The target is a POTRA domain of BamA, the outer membrane protein assembly factor of Haemophilus influenzae. The site combines an exposed strand with the helical surface beside it.

Target sequence: FVAKDIRVDGVQGDLEQQIRASLPVRAGQRVTDNDVANIVRSLFVSGRFDDVKAHQEGDVLVVSVVAK

Starting minibinder, 94 residues: SREYVMFLVEVDVAEGEARLLEAMRRRLEEHSDDARAMDRLAELLLEKLRDRLDSDEPAVAEVEVGPYEATAWLQRRGDRWNVTIYLVERLPPQ

Predicted complex (target, then binder):
């Protein structure tokens, strides 16, 4: 799907921006199931989060994290 | 569309296999309203990993229940089991 926007939940401020900047996709780009799976795995193996979740809400990619 | 979640389950080896099953079940249930499916995923994952619980080598298991797929990576780190679970739910198109 084409993600019109990318939302990052569960963190604020500088960390939210760091996560958004680290993603291999940007708003307006086509996002595949492989892209989403890679995002979840990449964030999780960074070791900063207890839980990492991603899903599509309409045409928005939502990435949700729970910090350690 | 799909929903993807990844999380870690850590259990002391001394607590035993039953505690590992309960920990996996509990964490899976946190991410889904379908407790029966989550319980079954945990049981199937443990069934496939059971022979590897005493091994130092990483192990992986993949299972499916209904619209859910779960992959678990087992690594024993000292006196703890470290199980990373990746849960995917296939949602019907709406």

The binder's first strand pairs with the target's, with backbone hydrogen bonds from binder Tyr4 to target Ala54 and from binder Met6 to target Val52. Every structure and binding effect here is computed rather than measured.

## Tyrosine at position 7

In the model, does F7Y tighten or loosen the complex? It loosens it. Binder Phe7, on the first strand, only grazes target Phe44, Asp50 and Asp51, yet adding a hydroxyl leaves the binder without a reliable placement. Those light contacts do not explain the sensitivity.

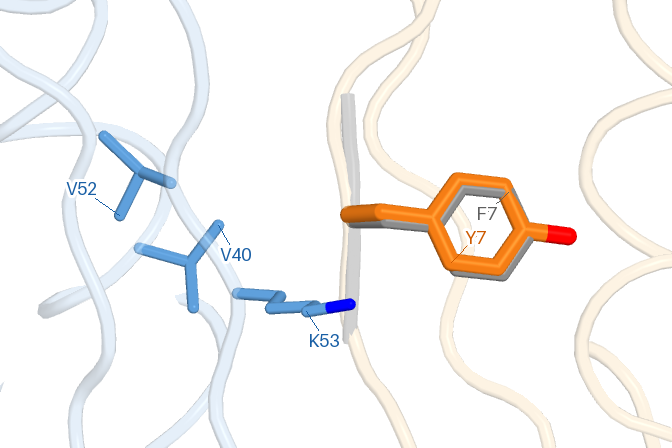
F7Y, with the old binder overlaid on the new pose, shows the old side chain in gray, the new in orange, and target Val40, Val52 and Lys53 in blue. Only one of the repeated predictions is pictured each time, with dashes for its possible hydrogen bonds; the text follows the consensus of the predictions, so the two can differ.

## Histidine at position 7

Would F7H be a gain or a loss for predicted binding? A loss. With this smaller, more polar ring, the binder's placement is again uncertain. Both replacements add polarity, so phenylalanine's plain hydrophobic ring may help seat the strand.

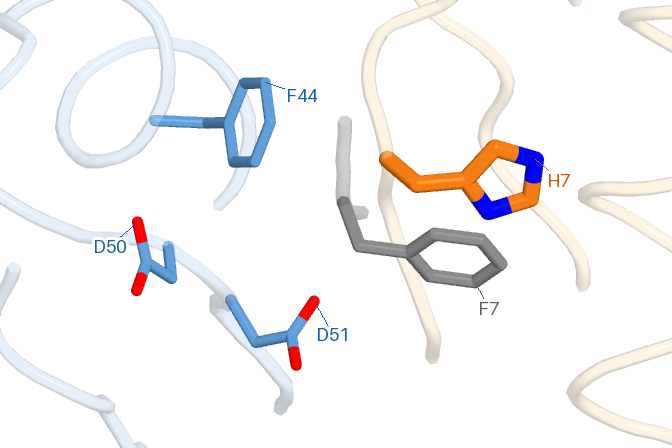
F7H is shown with target Phe44, Asp50 and Asp51.

## Serine at position 6

Is M6S expected to bind less well than the working design, still the starting sequence? Yes, weaker binding is predicted. Binder Met6 lies against target Arg41 and Phe44, and the serine variant has no dependable pose. Serine can offer the same backbone hydrogen bond, but is probably too short and polar to replace that packing.

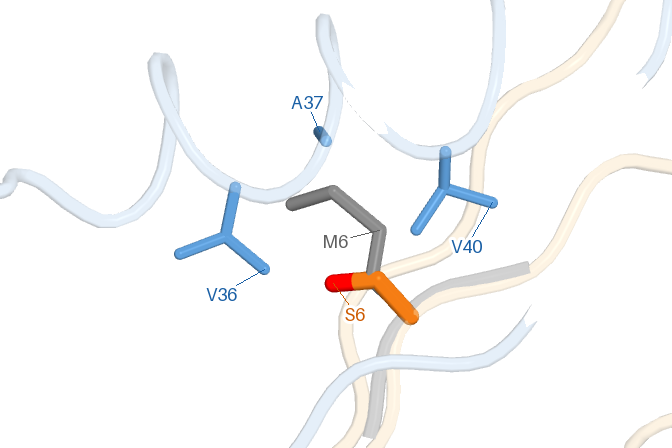
M6S is shown with target Val36, Ala37 and Val40, the old binder overlaid on the new pose.

## Positions 5 and 7

Does V5Y+F7W tighten or loosen the modelled complex? It loosens it. Binder Val5 originally rests against target Lys53; with both edits, no clear docking emerges. Two larger side chains may crowd the pairing strand, though neither can be blamed alone.

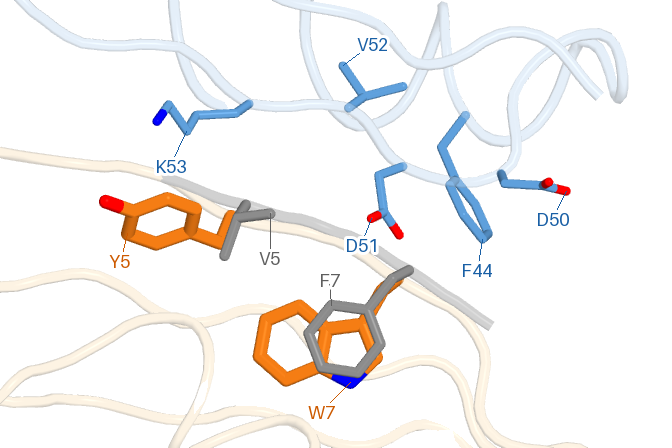
V5Y+F7W is shown with target Phe44, Asp50, Asp51, Val52 and Lys53.

## Positions 2 and 84

Is R2N+T84W a predicted gain or loss? A slight loss. Binder Arg2, in the opening loop, forms a salt bridge with target Asp33, while binder Thr84, on the fourth strand, meets target Phe44. Losing the charge or adding bulk could each cost something, but the variant's pose is too uncertain to interpret.

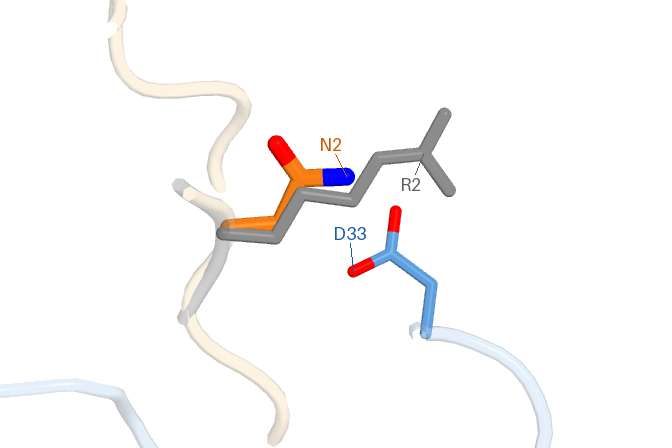
R2N is shown with target Asp33.

## Arginine at position 6

Is M6R predicted to bind less well than the working design? Yes, its predicted binding is far weaker. No convincing pose remains. Arginine brings a positive charge where methionine lay against target Arg41 and Phe44, so repulsion plausibly compounds the loss of hydrophobic packing.

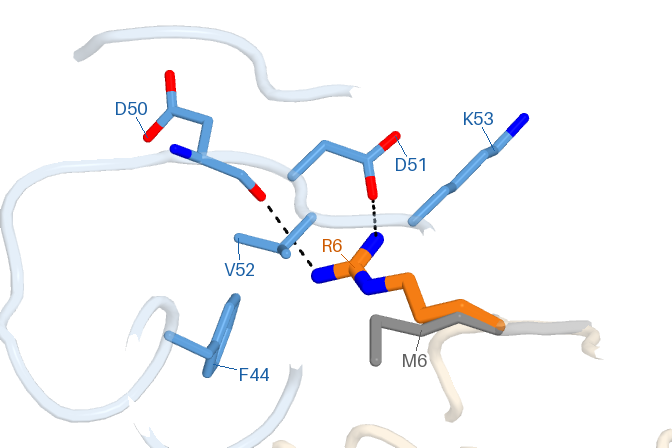
M6R is shown with target Phe44, Asp50, Asp51, Val52 and Lys53, the old binder overlaid on the new pose.

## Tryptophan at position 4

In the model, does Y4W tighten or loosen the complex? It tightens it. Binder Tyr4 contacts target Asp33 and Val36, hydrogen bonding to the aspartate. Tryptophan gives up that bond but keeps both packing contacts and the backbone pairing, and spreads onto target Ala54 and His55, as binder Glu3 leaves the latter. Broader coverage seems to outweigh the lost bond, and Y4W enters the working design.

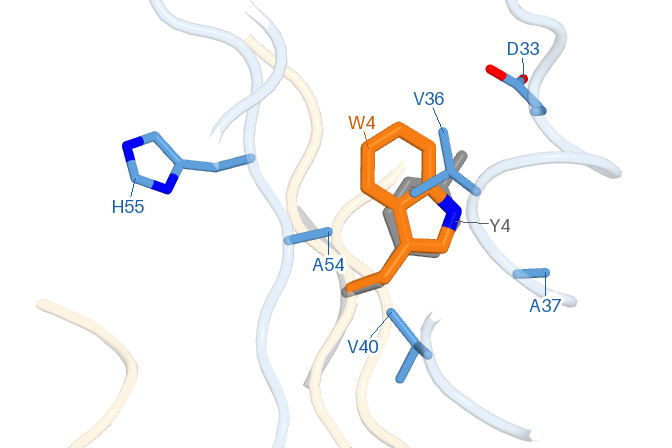
Y4W is shown with target Asp33, Val36, Ala37, Val40, Ala54 and His55.

## Positions 4 and 84

Would W4Y+T84E be a gain or a loss for computed binding? A loss. Tyrosine recovers its hydrogen bond to target Asp33 and touches Ala37, but lacks tryptophan's packing against Ala54 and His55. Binder Glu84 still meets target Phe44, while binder Glu3 loses its salt bridge to target Lys53. Undoing Y4W probably contributes; glutamate's share is unknown.

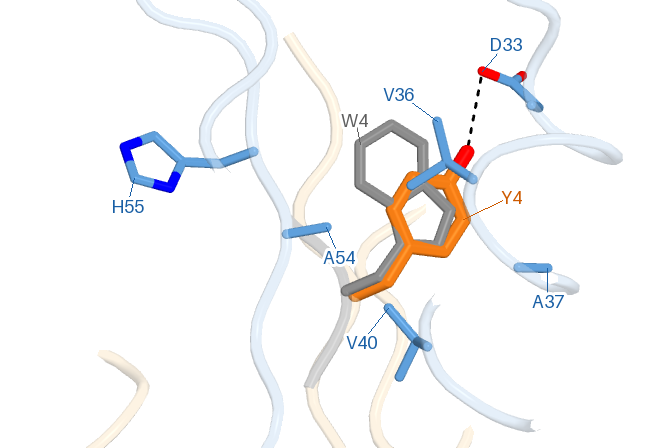
W4Y is shown with target Asp33, Val36, Ala37, Val40, Ala54 and His55.

## Glutamine at position 5

Is V5Q expected to bind less well than the working design? Yes, its computed binding is weaker. Glutamine keeps valine's contact with target Lys53, but binder Arg27 trades its salt bridge with target Asp51 for a hydrogen bond to the backbone of target Asp50. That trade may matter, as may the preference of branched valine for strands.

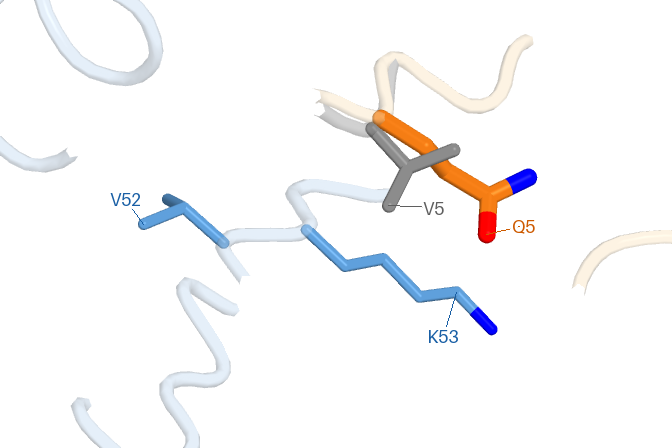
V5Q is shown with target Val52 and Lys53.

## Isoleucine at position 86

Does Y86I tighten or loosen the computed complex? It loosens it. Binder Tyr86, on the fourth strand, brushes target Ala37 and Val40; isoleucine brushes only Val40. Among other shifts, binder Trp4 loses its packing against target Ala54, and binder His31 its hydrogen bond to target Asp51. A ring may reach the target's helix better.

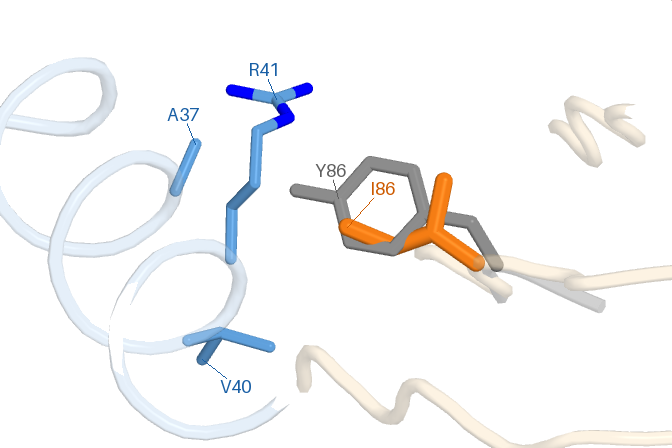
Y86I is shown with target Ala37, Val40 and Arg41.

## Phenylalanine at position 4

Would W4F bring a predicted gain or loss? A slight loss. Phenylalanine preserves the backbone pairing and the contacts with target Asp33 and Val36, but no longer covers Ala54 and His55. This again suggests that tryptophan's larger surface is useful.

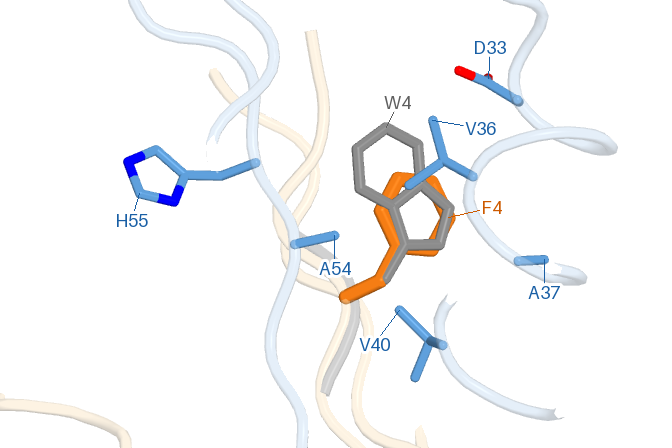
W4F is shown with target Asp33, Val36, Ala37, Val40, Ala54 and His55.

## Positions 75 and 86

Is Q75E+Y86F expected to bind less well than the working design? No, it is predicted to bind better. Binder Phe86 settles against target Ala37, which tyrosine only skimmed, perhaps because a ring without a hydroxyl suits this nonpolar patch. Binder position 75, on the third strand, makes no lasting target contact before or after, though an indirect effect remains possible. Both edits join the working design.

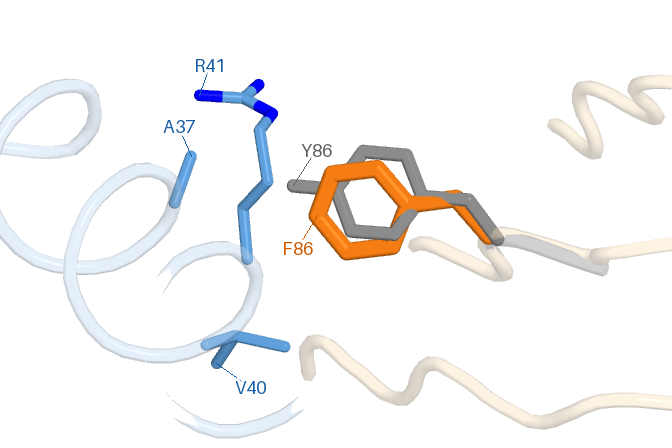
Y86F is shown with target Ala37, Val40 and Arg41.

## Positions 3 and 8

In the model, does E3F+L8S tighten or loosen the complex? It tightens it greatly. Binder Phe3 gives up glutamate's salt bridge to target Lys53 and its contact with target His55, but still lies against the lysine, possibly favoring its hydrocarbon stem. Binder Ser8, like leucine before it, only grazes target Phe44 and Asp50. The contacts neither explain so large a gain nor show which first-strand edit supplies it. Both are carried forward.

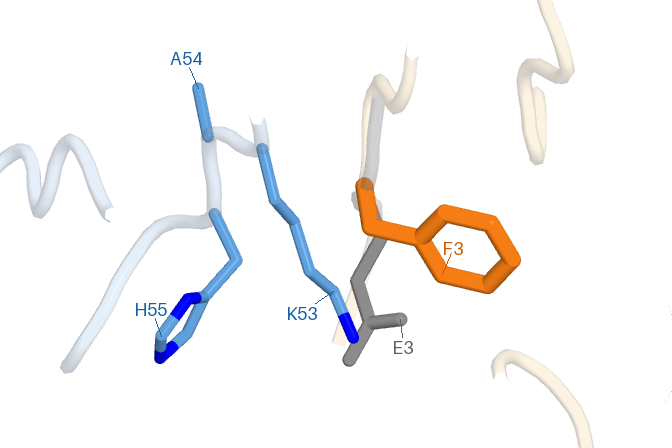
E3F is shown with target Lys53, Ala54 and His55.

## Tyrosine at position 2

Is R2Y a gain or a loss for predicted binding? A loss. The salt bridge from binder Arg2 to target Asp33 becomes a hydrogen bond, suggesting that this aspartate prefers a charged partner. The working design keeps arginine.

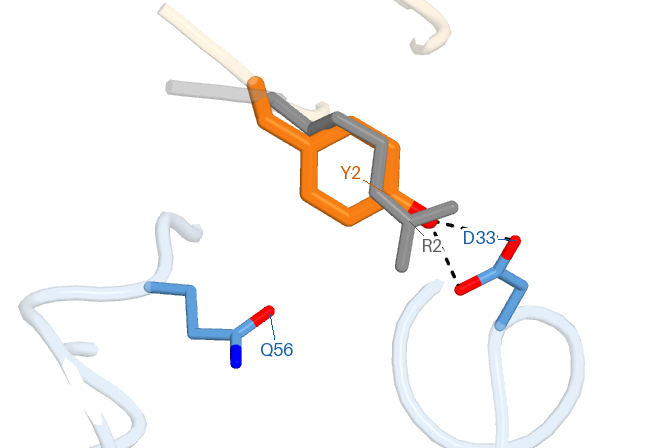
R2Y is shown with target Asp33 and Gln56.

## What the target wants

The best design carries E3F+Y4W+L8S+Q75E+Y86F. It is predicted to bind far better than the start, with moderate confidence in its interface.

Final sequence: SRFWVMFSVEVDVAEGEARLLEAMRRRLEEHSDDARAMDRLAELLLEKLRDRLDSDEPAVAEVEVGPYEATAWLERRGDRWNVTIFLVERLPPQ

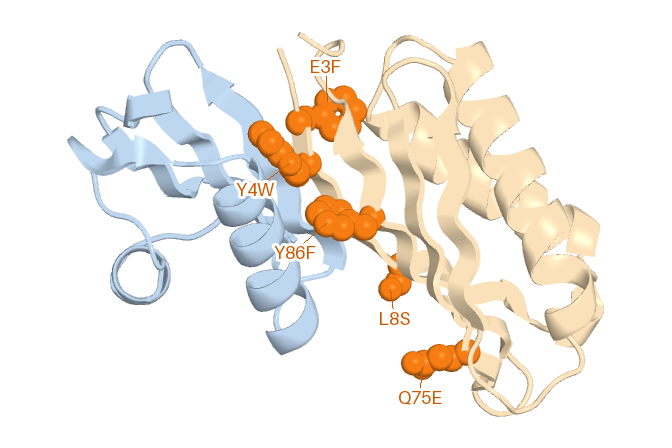
The final complex shows the target in pale blue and the binder in pale orange, with side chains that differ from the start as orange spheres.

The predictions favor a binder strand that pairs with target Val52 and Ala54 and carries largely hydrophobic side chains. Binder position 4 does best with tryptophan, which in the final model covers target Asp33, Val36, Ala37 and Ala54. Binder Met6 supplies a long, uncharged chain against target Arg41 and Phe44, while binder Phe3 and Val5 meet target Lys53.

Around that strand, binder Phe86 covers target Ala37 and Val40, binder Thr84 meets target Phe44, and binder Arg2 and Arg27 form salt bridges with target Asp33 and Asp51, respectively. Binder Phe3 is supported only together with Ser8, and Phe86 only together with Glu75.

The predictions disfavor serine or especially arginine at binder position 6, more polar rings in place of Phe7, smaller rings at 4, glutamine at 5, isoleucine at 86, and losing the positive charge at 2.